The target was 3-methyladenine DNA glycosylase/8-oxoguanine DNA glycosylase from Burkholderiaceae.

Target sequence: MSAVQRTDEVPEPAEDASATLELPFRAPYDWPRMLRFLAGRATPGVEAVEDGAWLRAIDFNGASGTLAVRRHARKRCLVAQIDGPVSRHAAALAAPLGRVFDIHANPAAIAGGLGADPWLGPLVTAAPGLRVPGAWSGF

Starting nanobody (VHH), numbered sequentially along the chain: EVQLVESGGGLVQTGDSLRLSCAASGSFFGLRNFAWFRQAPGKQRELVARVNYQGKTNYADFAKVRFTISRDTAKQTVYLQMSSLRPEDTAVYYCAVKLFGEYYWGQGTQVTVSS

Structure prediction before any mutation:
Amino acid sequence: MSAVQRTDEVPEPAEDASATLELPFRAPYDWPRMLRFLAGRATPGVEAVEDGAWLRAIDFNGASGTLAVRRHARKRCLVAQIDGPVSRHAAALAAPLGRVFDIHANPAAIAGGLGADPWLGPLVTAAPGLRVPGAWSGF
Amino acid sequence: EVQLVESGGGLVQTGDSLRLSCAASGSFFGLRNFAWFRQAPGKQRELVARVNYQGKTNYADFAKVRFTISRDTAKQTVYLQMSSLRPEDTAVYYCAVKLFGEYYWGQGTQVTVSS
């Protein structure tokens, strides 16, 4: 819709902290398919998928906040924006986010190694960049 | 995509109260942080108030006594209640949402406070 222009000259009132994580992946990564999968299991009021992003409320180590994840427009990474007090734990969220979005998968190795797997082989062969989403509920 | 539509502006007198409304679309409303900004003629746009997804608020110094930001998830609406309005509050008021570290806002609604 519309964008706010930044200004370094005018002090703003205090706001909850925020942090940004880049979550690199090896291409290809089928982000639209991952989002469709997450949308199909989204818990209303807790998480949503819209406009190329996944958003959820989180509570981690006694701190609360929100998390938004999208694919970077040009880099081979996902971008996670963490807002609120939970953002002080951003480094600790990198690993569970990596598991949820399966960013450490090597598509070439998966295709070579899992292509013969009777359960996963047909899926991997038919959908390059397919990822196996992890559970978030373990938080 | 999020769309923001502000309303409720107008011409009022010093000392009056006015409530601005911001209708926000999309499934993200309950998870998003919203703000009101304003821009007076010839001045930079400035933050007025923020409300996060849990309802926690922050205010600019000029606003913290006279203005109240609130949200209503069922109506997908953000409000700015303004009291004891002064001529220096004359500005275009913008509703905004924070997306990936940046604020995005609508077309704005004009508030004019006469003496």

All structures described here, and all gains, losses and ties in binding, were computed rather than measured.

## Variant 1: K56S

K56S, in the binder's CDR2, was predicted to bind about as well as the starting design, which remained the parent. The lysine had formed a salt bridge with target D16, whereas the short serine made no lasting contact. The bridge probably contributed little, as is common for charge pairs exposed to water.

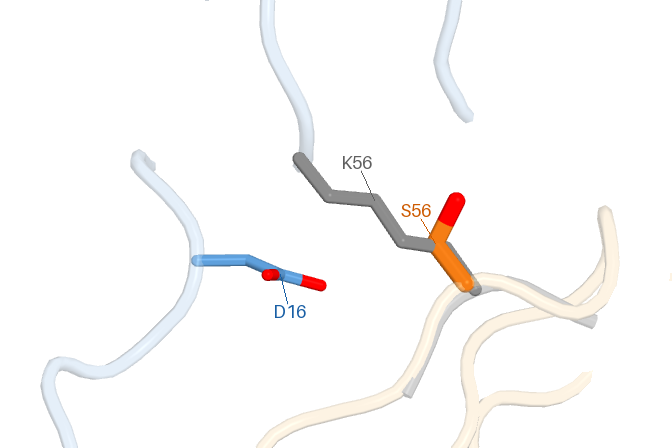
K56S beside target D16, with the old side chain in gray, the new one in orange and the target in blue. Only one of the repeated predictions is pictured each time, with dashes for its possible hydrogen bonds; the text counts only contacts that most of the models share.

## Variant 2: Y53K

The CDR2 mutation Y53K was predicted to bind worse and was dropped. The tyrosine had rested against target G65 and T66 and hydrogen-bonded to the G65 backbone. With lysine, the complex could not be modelled reliably, so its contacts were unknown. A flexible, charged chain may have been a poor substitute for a ring lying against the target's strand.

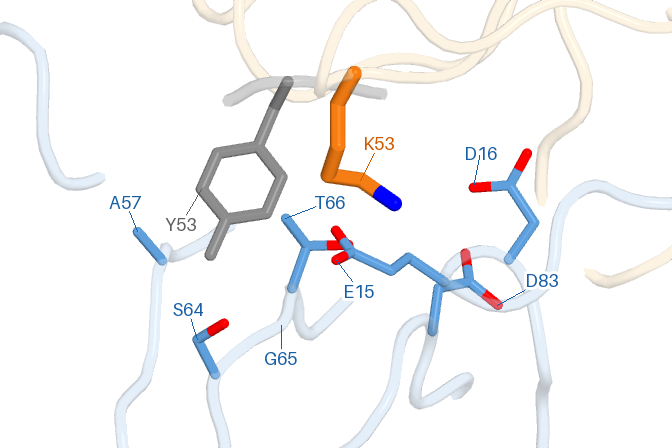
Y53K, shown with target residues including A57, S64, G65 and T66.

## Variant 3: Y104T

With Y104T in CDR3, the nanobody was predicted to bind better, and this variant became the parent. The tyrosine had touched target A3, but threonine had no stable partner. The binder shifted, bringing its F100 against target V79 and costing its R50 a hydrogen bond to the backbone of target A14. Removing the bulky ring may have allowed a better fit elsewhere.

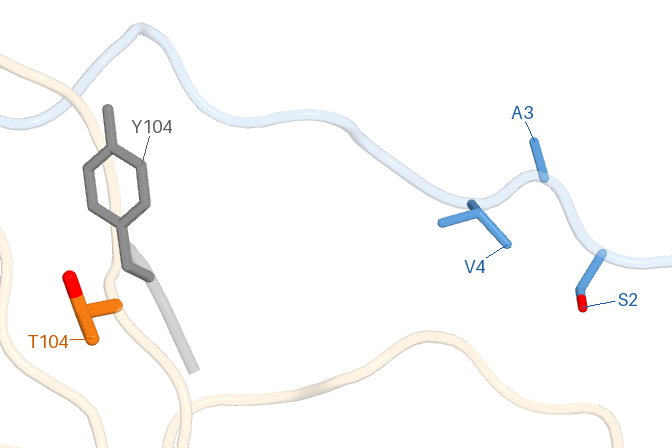
Y104T near target S2, A3 and V4.

## Variant 4: Y53Q

Y53Q left predicted binding about the same and was not kept. Glutamine still lay against target T66 but lost the tyrosine's packing and hydrogen bond at G65. Elsewhere, binder R50 gained a salt bridge to target E12, and binder S27 lost a hydrogen bond to target E50. Binder F100 traded contact with target A53 for a backbone hydrogen bond to Q81. The ring at position 53 thus seemed replaceable by a neutral polar group, perhaps helped by these adjustments.

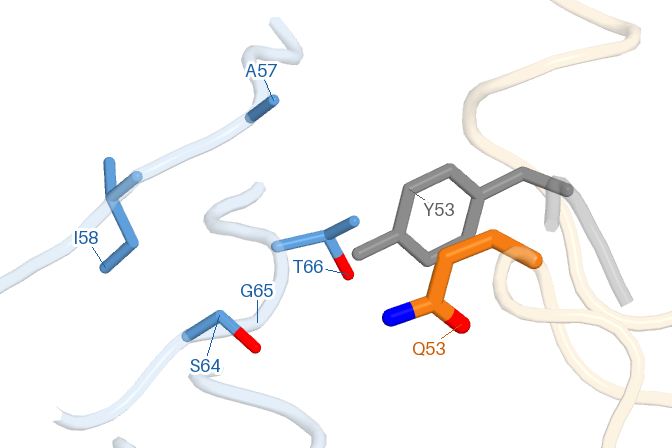
Y53Q with target A57, I58, S64, G65 and T66.

## Variant 5: G26N

In CDR1, G26N made little difference to predicted binding, and the parent stayed. Glycine and asparagine both only grazed target E50, so the added amide found no real partner. Hydrogen bonds from binder V2 to target D51 and from binder S27 to target E50 disappeared without evident cost.

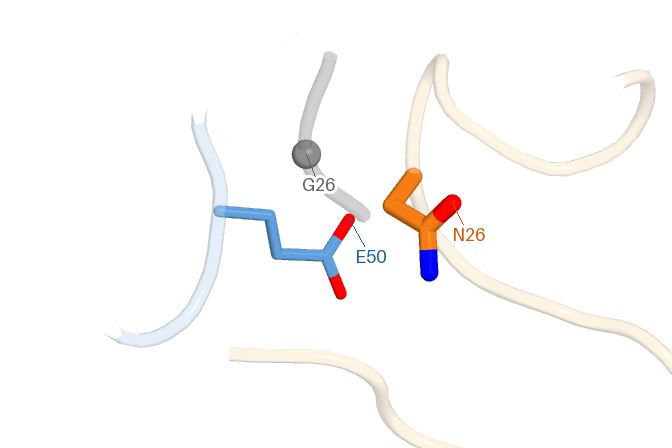
G26N next to target E50.

## Variant 6: F100W

The CDR3 variant F100W was predicted to bind better and became the parent, now carrying Y104T+F100W. Phenylalanine had covered target A53, A68, V69, R70, V79 and Q81. Tryptophan covered the same patch except for V79. Binder K98 also gained a hydrogen bond to the backbone of target D16, while binder V2 lost its bond to target D51.

Since tryptophan reached no new residues, its broader ring plausibly buried this surface more fully. Small alanines and the aliphatic stems of arginine and glutamine can make a good bed for an aromatic face.

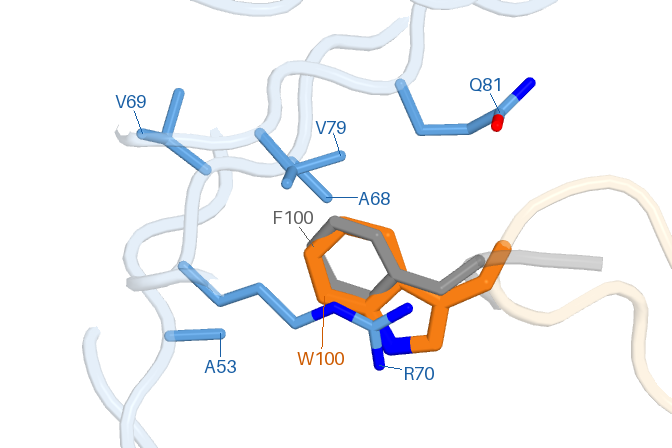
F100W against target A53, A68, V69, R70, V79 and Q81.

## Variant 7: F28I

F28I, in CDR1, was predicted to bind much like the parent and was set aside. Phenylalanine had contacted target A48, E50 and L55. Isoleucine kept A48 and E50 and added a hydrogen bond to E50 through its backbone, while binder L31 lost touch with target R56 and A57. An aromatic ring appeared unnecessary at position 28.

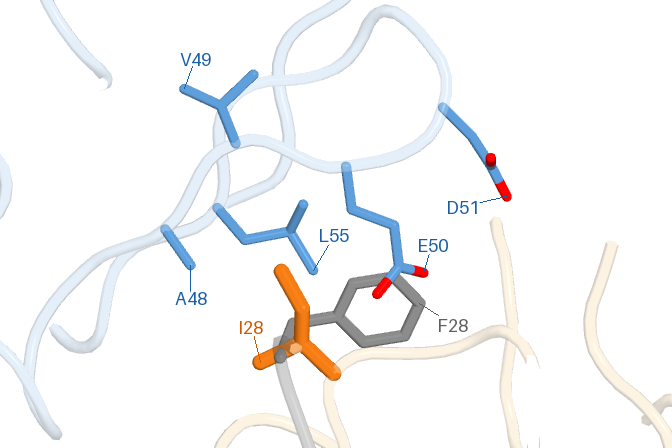
F28I with target A48, V49, E50, D51 and L55.

## Variant 8: F28V+L31Q

Together, the CDR1 mutations F28V+L31Q gave a variant predicted to bind worse, and neither was retained. Valine made a backbone hydrogen bond to target E50 but lost the phenylalanine's packing. Binder L31 had nestled among target V46, E47, L55, R56 and A57, whereas glutamine touched only G45 and A57 and hydrogen-bonded to the G45 backbone.

The binder moved, and its F29 took over contacts with target A48, E50 and L55, while its S27, R32 and N52 each lost an interaction. A polar amide in the leucine's largely nonpolar seat was a plausible cause, but the two mutations were not separated.

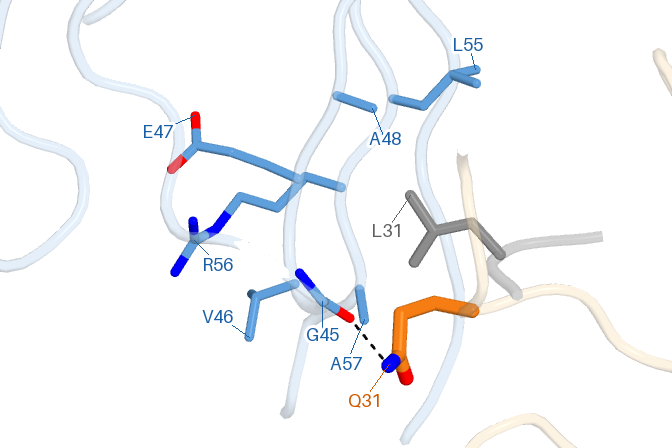
L31Q among target G45, V46, E47, A48, L55, R56 and A57.

## Variant 9: W100S

W100S was predicted to bind far worse, so tryptophan stayed. Of the target patch that the CDR3 ring had covered, serine reached only Q81. Binder L31 and R32 also lost contact with target A57 and L55, respectively, and a new hydrogen bond from binder Y103 to target D16 did not compensate. The large drop suggested that position 100 was an anchor that depended on burying a broad surface.

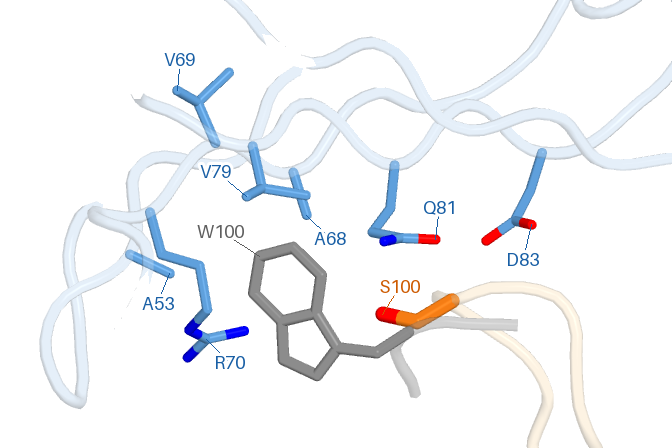
W100S facing target residues including A53, A68, V69, R70 and Q81.

## Variant 10: Y53E

The variant carrying Y53E was predicted to bind worse and was discarded. Glutamate still lay along target G65 and T66, but lacked the tyrosine's hydrogen bond to the G65 backbone and its contact with A57. Binder Y103 gained a hydrogen bond to target D16. Glutamine had lost the G65 bond without penalty, whereas lysine had also fared worse, so the likelier problem was the cost of partly burying a charge of either sign.

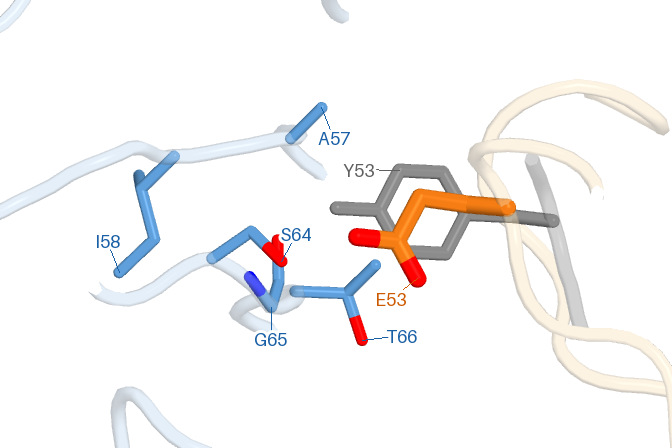
Y53E alongside target A57, I58, S64, G65 and T66.

## Variant 11: L31K+G101Y

L31K+G101Y, spanning CDR1 and CDR3, was predicted to bind far worse and went no further. In the parent, L31 sat among target V46, E47, L55, R56 and A57, and binder G101 just brushed target Q81. The variant had no trustworthy placement on the target. A charge in the leucine's seat, a bulky ring beside binder W100, or both could have been responsible.

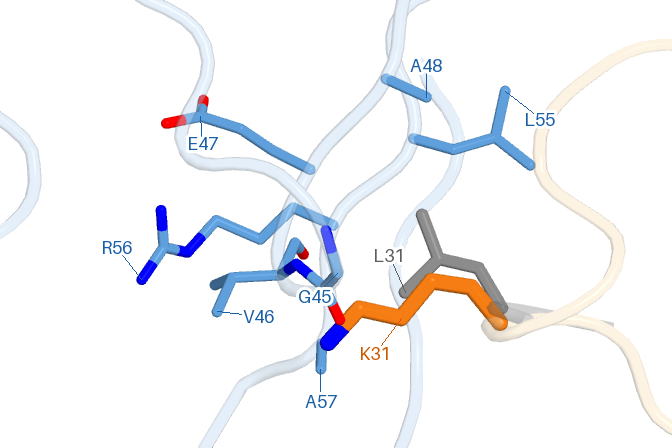
L31K, laid onto the parent's pose, with target residues including V46, E47, L55, R56 and A57.

## Variant 12: G101S

On its own, G101S was predicted to bind worse, and glycine was kept. Serine turned a marginal contact with target Q81 into a hydrogen bond, so the contacts did not explain the result. Possibly CDR3 needed glycine's small size or backbone freedom to seat the neighboring W100.

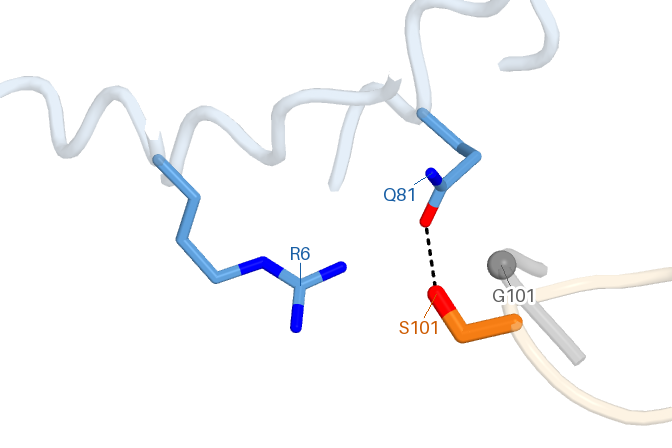
G101S with target R6 and Q81.

## Variant 13: F28S+G30P

The CDR1 pair F28S+G30P was predicted to bind far better, and both mutations joined the parent. Serine gave up the phenylalanine's packing against target A48, E50 and L55, and instead hydrogen-bonded to E50 through both backbone and side chain. Proline rested on target G45, where glycine had made no consistent contact. Binder R32 left target L55 for a salt bridge with E50, while binder S27 lost a hydrogen bond to that glutamate.

A hydroxyl and an arginine suit a carboxylate, and proline may have stiffened the loop in a useful shape. Neither mutation was tried alone, so the gain belonged to the pair.

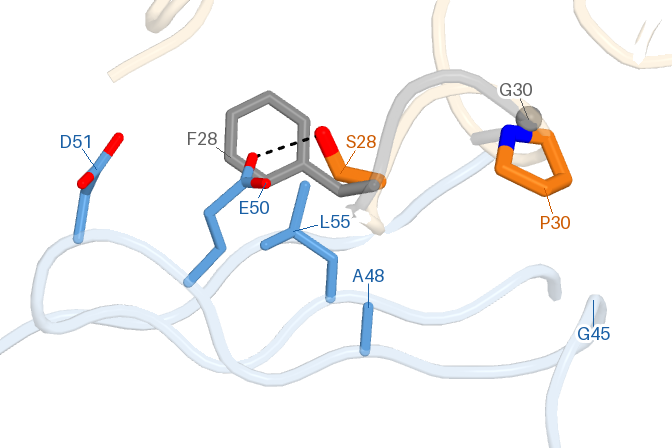
F28S+G30P with target G45, A48, E50, D51 and L55.

## Variant 14: N58H

After N58H in CDR2, predicted binding was essentially unchanged, and the mutation was not adopted. Neither asparagine nor histidine engaged the target persistently, which probably explained the tie. The backbone hydrogen bond from binder V2 to target D51 returned without apparent benefit.

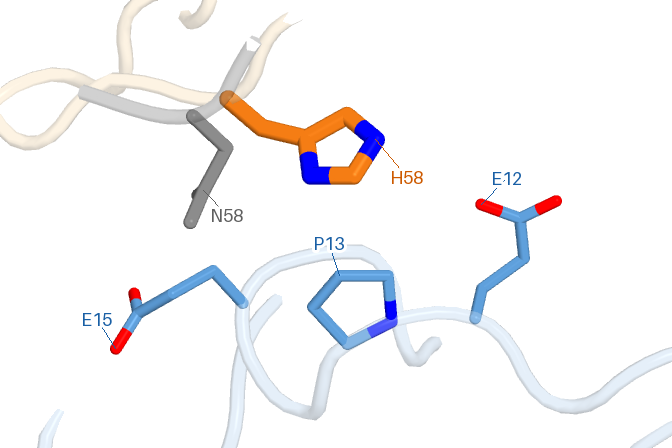
N58H with target E12, P13 and E15.

## Variant 15: W100M

W100M was predicted to bind worse than the parent, which was retained. Methionine contacted target A68, R70, V79 and Q81 but missed A53 and V69, both reached by tryptophan. Binder V2, S28 and R32 picked up contacts, and binder R50 lost its packing against target D16. Hydrophobicity alone seemed insufficient, perhaps because a narrow, flexible chain could not cover the patch as a rigid ring did.

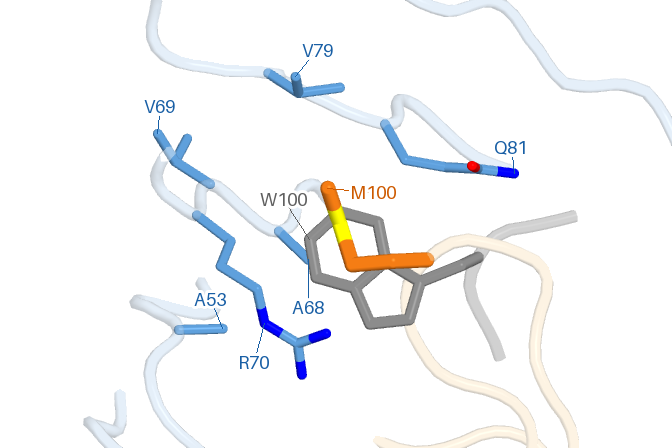
W100M over target A53, A68, V69, R70, V79 and Q81.

## Variant 16: W100Y

With W100Y, the nanobody was predicted to bind worse, and tryptophan again stayed. Tyrosine preserved contact with target A53, A68, R70 and Q81 but not V69. New contacts from binder V2 to target D51 and from binder R32 to target L55 did not make up the difference. As with phenylalanine, a single ring apparently filled this site less well than the larger indole.

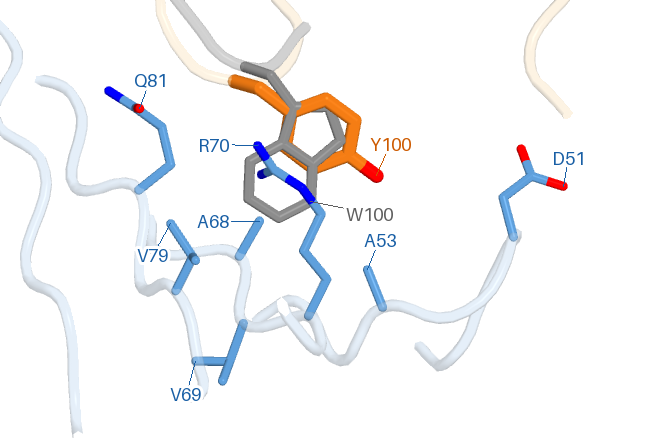
W100Y with target residues including A53, A68, V69, R70 and Q81.

## Variant 17: L31W

L31W, in CDR1, was predicted to bind far worse and was rejected. Leucine had fitted among target V46, E47, A48, L55, R56 and A57. Tryptophan touched only G45, V46 and A57, and binder P30 lost its contact with target G45. The ring was probably too large for the leucine's seat and disturbed the surrounding loop.

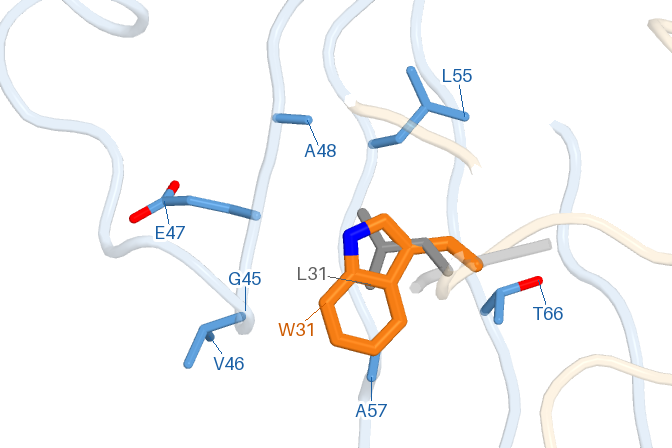
L31W among target residues including G45, V46, E47, A48, L55 and A57.

## The resulting design and the target's preferences

The best design overall was variant 13, carrying F28S+G30P+F100W+Y104T. It was predicted to bind far better than the starting nanobody, and its interface was modelled with confidence.

Final sequence: EVQLVESGGGLVQTGDSLRLSCAASGSSFPLRNFAWFRQAPGKQRELVARVNYQGKTNYADFAKVRFTISRDTAKQTVYLQMSSLRPEDTAVYYCAVKLWGEYTWGQGTQVTVSS

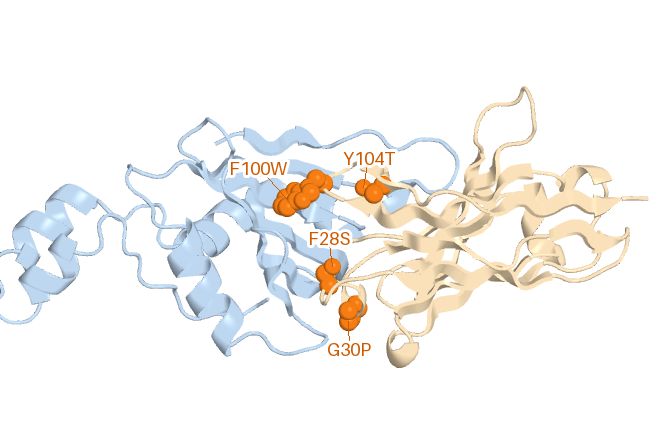
The whole final complex, with the target in pale blue, the binder in pale orange and the side chains of F28S+G30P+F100W+Y104T as orange spheres.

The predictions favored two nonpolar anchors of different sizes. Binder position 100 did best with tryptophan's broad ring over target A53, A68, V69, R70 and Q81. Binder position 31 did best with a medium-sized aliphatic leucine between target segments V46 to A48 and L55 to A57.

Around these anchors, the favored contacts were mostly polar. Binder S27, S28 and R32 gathered around target E50, with binder P30 against target G45, an arrangement that came from introducing S28 and P30 together. Binder position 53 preferred an uncharged residue, tyrosine or glutamine, beside target T66, and position 104 did better with threonine than tyrosine. In the final model, binder R50 and K56 formed salt bridges with target D16 and E15, respectively, although K56 had been dispensable in the starting design.

The predictions argued against shrinking binder W100, putting a bulky ring at position 31, placing a charge at position 53 or replacing G101. Polar or charged residues at position 31 also looked unfavorable, though they were tried only in double mutants.